Mutating a minibinder against a DinB-like protein

The target is a DinB-like domain-containing protein from Planctomycetia: MSTLAYIRHGLEVSRAMTLALIDDLKDAPMQSPTSKGGNPPLWILGHLAFGEASIVEFVIQGNDNPLAHWKDAFGARQEPSTDLADYPSWDEVRAKSDEVRANTLKFLEGLTDADLETPSKNCPEGREQVMGTIGACCQILTMHPMMHYGQLADSRRMLGREPLQA

The starting binder, 75 residues long: SVLRKFVIGQAASYLVAILNFRAGSNDRDRMREILNDPKDEVYQEMKRFARENFGLTEEEFKQAIRPIKLFLGLE

The site is mostly helical. At one end, target residues T3, Y6, I7, L116, G135 and Q139 form a pocket, with E117 nearby. The middle is rich in methionine, with M143, M146 and M147, and beyond it lie the polar Q151, D154 and R157. The binder lays helix 1 along this surface and brings helix 4 against the methionines. All structures and outcomes here are computed rather than measured, with changes in binding reflecting how a prediction rates each variant's interface.

The first candidate is A12E, in helix 1, where the alanine just grazes target M143. The predicted effect is a much looser hold. The glutamate also only grazes M143, but the binder shifts, and its K5 loses a salt bridge to target E117. A carboxylate is probably hard to accommodate beside this nonpolar patch. The starting sequence remains the working design.

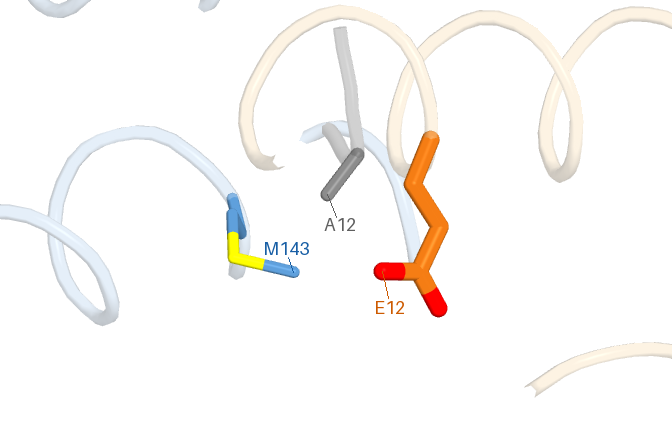
A12E beside target M143, with the old side chain in gray, the new one in orange and the target in blue. These views use one predicted model apiece and draw its polar contacts as dashes; some don't hold up in repeat predictions, and the text doesn't count them.

F6W changes the helix 1 phenylalanine that occupies the target pocket. The modelling points to a probable impairment. Tryptophan touches the same pocket residues, while binder F71 loses its contact with target H144. The larger ring may seat the binder less well, though the local contacts don't show it.

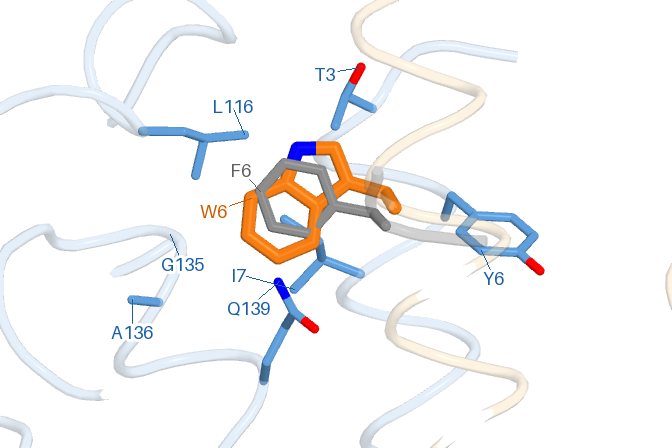
F6W among target T3, Y6, I7, L116, G135 and Q139.

K5Q replaces the helix 1 lysine paired with target E117. Predicted affinity goes down. Glutamine merely brushes target Q139, so the lost charge pair is the likely cost. A new salt bridge from binder D27 to target K36 apparently does not make up for it.

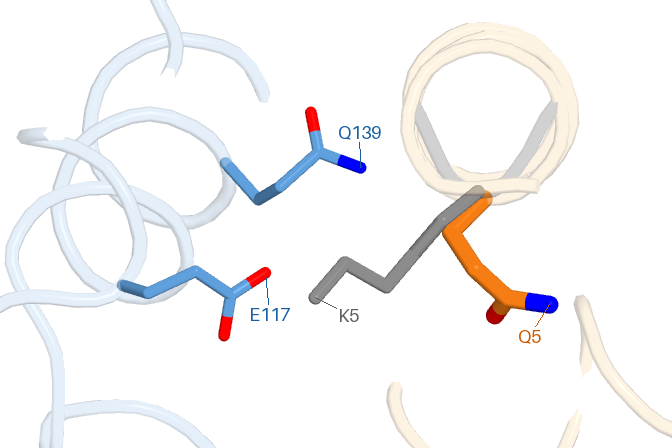
K5Q with target E117 and Q139.

V2Y sits near the start of helix 1, where valine has only glancing contact with target T3. With this mutation, the binder is expected to hold the target less firmly. Tyrosine lies against target T3, D113 and E117, so contact actually increases, leaving the loss unexplained.

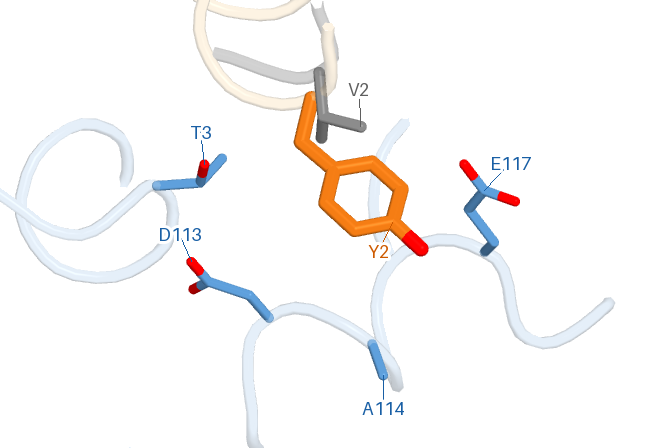
V2Y with target T3, D113, A114 and E117.

F6S returns to the phenylalanine in the target pocket. It makes the binder a worse partner in the prediction. Serine reaches only target Y6, and binder V2 now settles against target T3, L116 and E117. That is presumably a poor substitute for burying an aromatic ring.

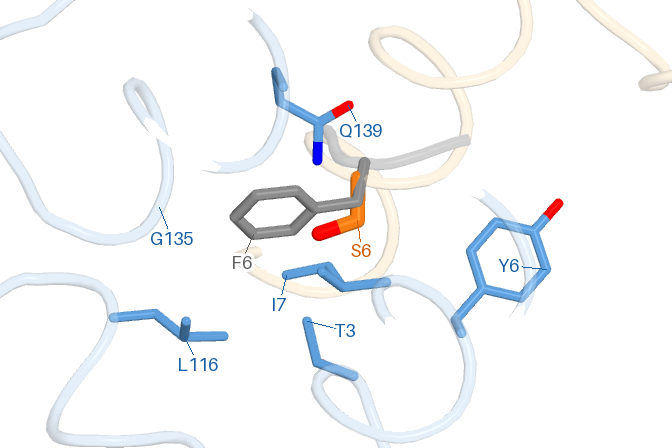
F6S among target T3, Y6, I7, L116, G135 and Q139.

V7A trims a helix 1 valine resting on target Y6. My read of the prediction is a probable loss in affinity. Alanine still touches that tyrosine, but farther along, binder V16 leaves target M143 and binder N20 loses its hydrogen bonds to the backbone of target M147 and G150. The valine's bulk may help set how the whole helix lies.

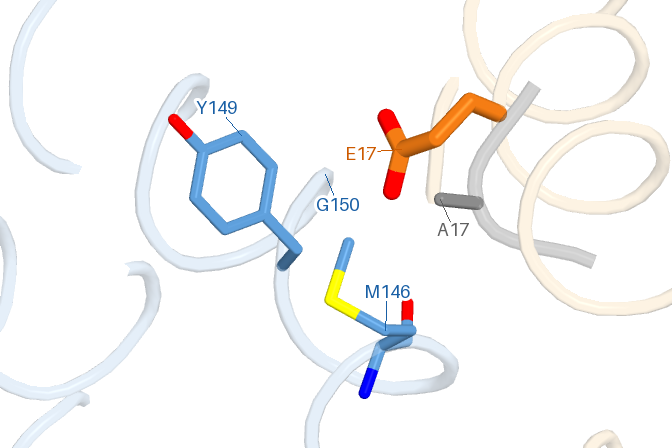
A17E with target M146, Y149 and G150.

That view belongs to A17E, which comes just before V7A in the order of testing and starts from the same working design. It changes a helix 1 alanine seated against target M146 and Y149. The computed hold becomes far looser. The binder can no longer be placed with confidence, so there are no new contacts to inspect. I suspect this snug, nonpolar spot has neither room for glutamate nor a partner for its charge. Neither A17E nor V7A is kept.

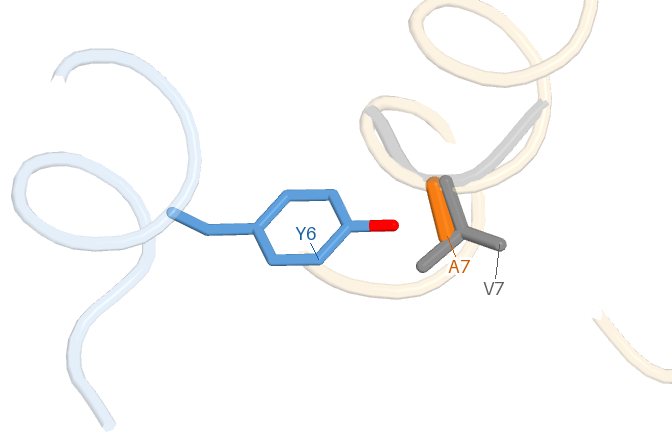
V7A beside target Y6.

G9N adds a side chain where helix 1 passes target Q139, touching it only lightly. The prediction is a probable impairment, and a severe one. No reliable bound arrangement emerges. Glycine may be what lets the helix approach so closely, in which case light contact does not imply spare room.

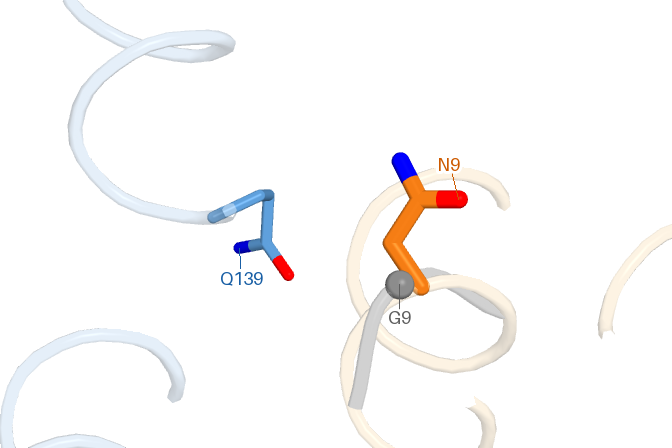
G9N beside target Q139.

I68F moves to helix 4, where the isoleucine leans on target M143. Predicted affinity falls sharply. The modelled complex is too uncertain to interpret, but a larger, rigid ring could crowd the methionine or disturb the packing of the binder's own helices.

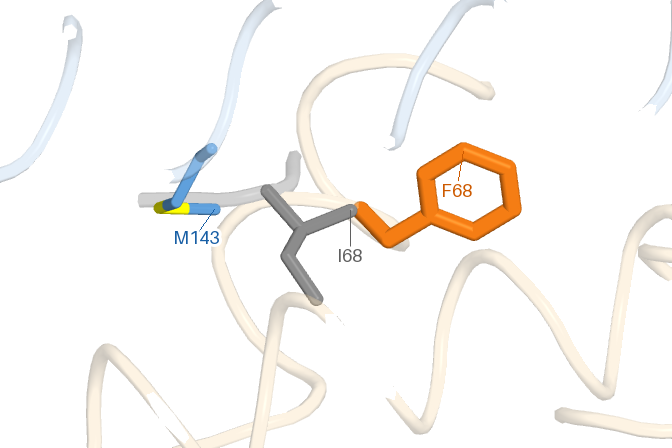
I68F beside target M143.

S13V replaces a helix 1 serine that nestles against target T142 and M143 and hydrogen-bonds to the latter's backbone. With valine, the binder is predicted to hold far less firmly. Again there is no trustworthy placement. Valine both removes the hydroxyl and adds a branch close to the main chain, and either could be responsible.

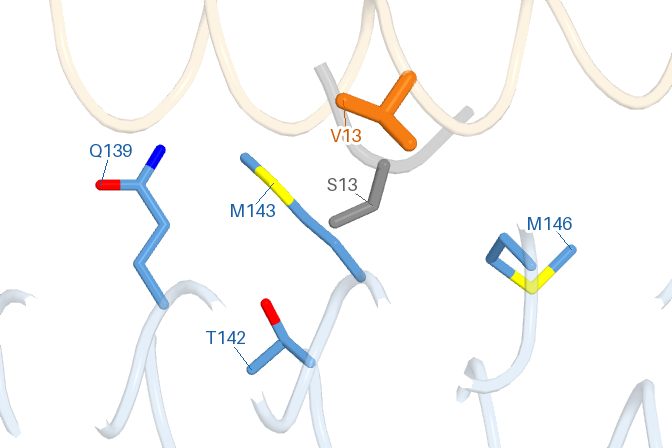
S13V with target Q139, T142, M143 and M146.

F6Y adds a hydroxyl to the binder ring that sits among target T3, Y6, I7, L116, G135 and Q139. As modelled, it makes the design bind better. Tyrosine keeps those neighbours, and elsewhere binder N26 gains a hydrogen bond to target Q151. Taken with tryptophan and serine, this suggests the pocket suits a single six-membered ring, although the local contacts don't explain what the hydroxyl adds. F6Y joins the working design.

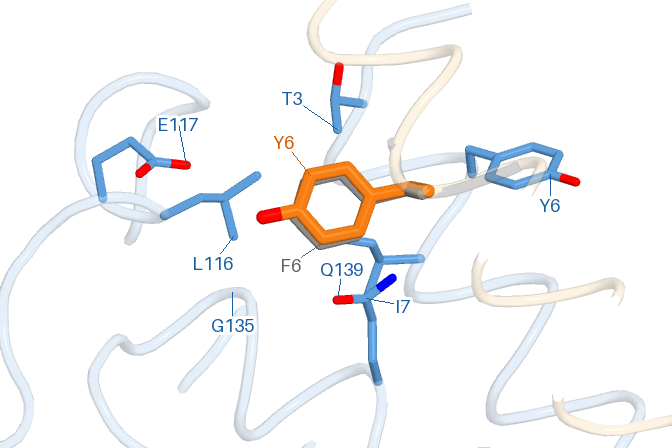
F6Y among target T3, Y6, I7, L116, E117, G135 and Q139.

P67M changes a helix 4 proline that, with F6Y in place, only skims target V130. I read the prediction as a probable large gain in affinity. The methionine itself makes just faint contact with target Q139 and M143. Along helix 1, binder S13 and Y14 gain packing against target M146, and binder N20 against target G150. Meanwhile, S13 and N20 give up hydrogen bonds to the backbone of target M143 and M147, respectively, and binder A17 leaves target Y149. Proline lacks the amide hydrogen a regular helix uses, so replacing it may relax helix 4 and let both helices settle. The benefit need not be specific to methionine. The working design becomes F6Y+P67M.

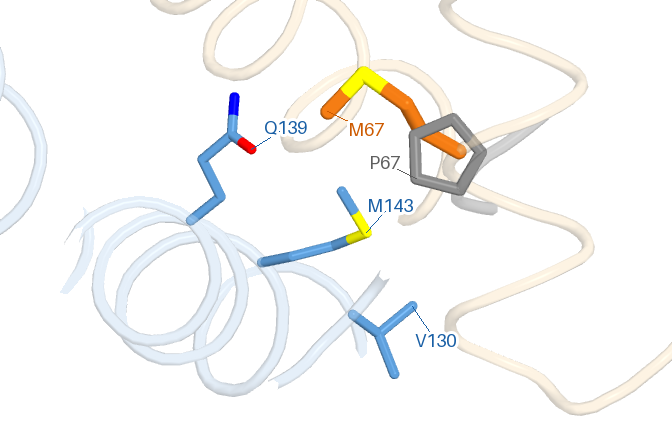
P67M with target V130, Q139 and M143.

A12G removes the helix 1 methyl group that grazes target M143. The predicted hold is neither tighter nor looser. Glycine stays in light contact, while binder S13 regains its hydrogen bond to the backbone of target M143 and binder I68 packs against that residue. Given the glutamate result, a small, neutral residue seems sufficient here. The working design keeps alanine.

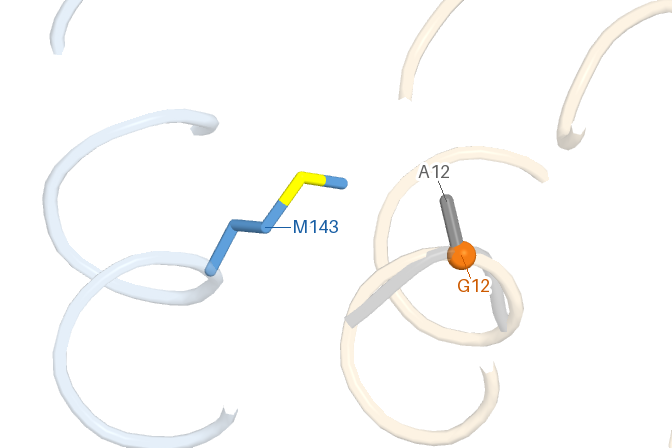
A12G beside target M143.

N20A shortens a helix 1 asparagine that now lies against target M147, G150 and Q151 and hydrogen-bonds to Q151. In the modelling it is probably a wash. Alanine retains the contacts with M147 and G150 but loses Q151. The hydrogen bond may be worth little because water can satisfy the same groups. Asparagine stays.

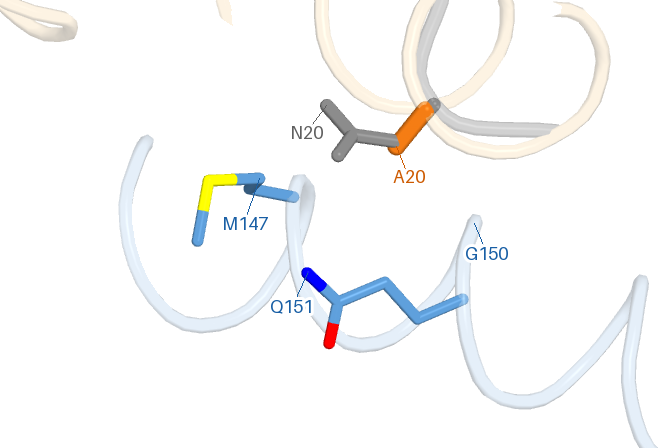
N20A with target M147, G150 and Q151.

R66Q neutralizes a helix 4 arginine that has no persistent contact with the target. Predicted affinity stays about the same. Glutamine finds no steady partner either, as one would expect for a position outside the interface, and the mutation is not carried forward.

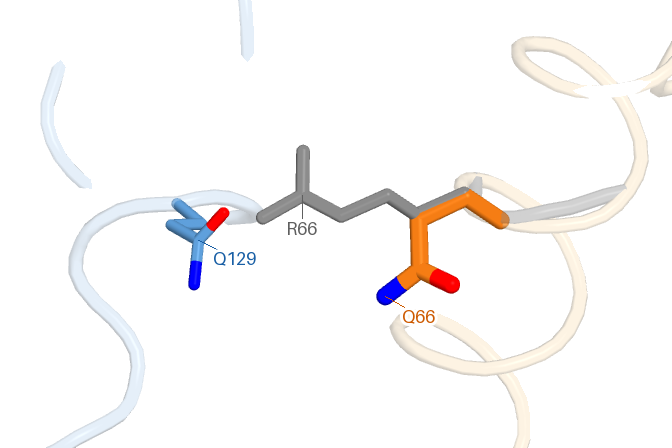
R66Q with target Q129.

The best design overall is F6Y+P67M, with a confidently modelled interface and far better predicted binding than the start: SVLRKYVIGQAASYLVAILNFRAGSNDRDRMREILNDPKDEVYQEMKRFARENFGLTEEEFKQAIRMIKLFLGLE

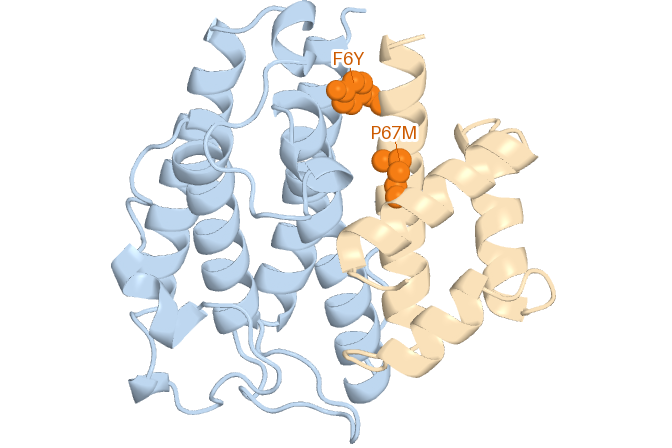
The final complex, with the target in pale blue, the binder in pale orange and the F6Y and P67M side chains as orange spheres.

The predictions favor a binder whose helix 1 is anchored in the target pocket and lies close across the methionines. Binder position 6 wants an aromatic ring, with tyrosine the best of those tried, supported by lysine at 5 for target E117 and valine at 7 against target Y6. The middle of the helix does best with small residues: glycine at 9, alanine or glycine at 12, serine at 13 and alanine at 17. In helix 4, methionine is favored over proline at 67, and isoleucine over phenylalanine at 68. Binder F21 and F71 also pack broadly on the target, though neither is tested, while position 20 tolerates alanine and 66 tolerates glutamine. The predictions argue against tryptophan or serine at 6 and tyrosine at 2, and most strongly against added bulk or negative charge where helix 1 crosses target Q139, M143 and M146.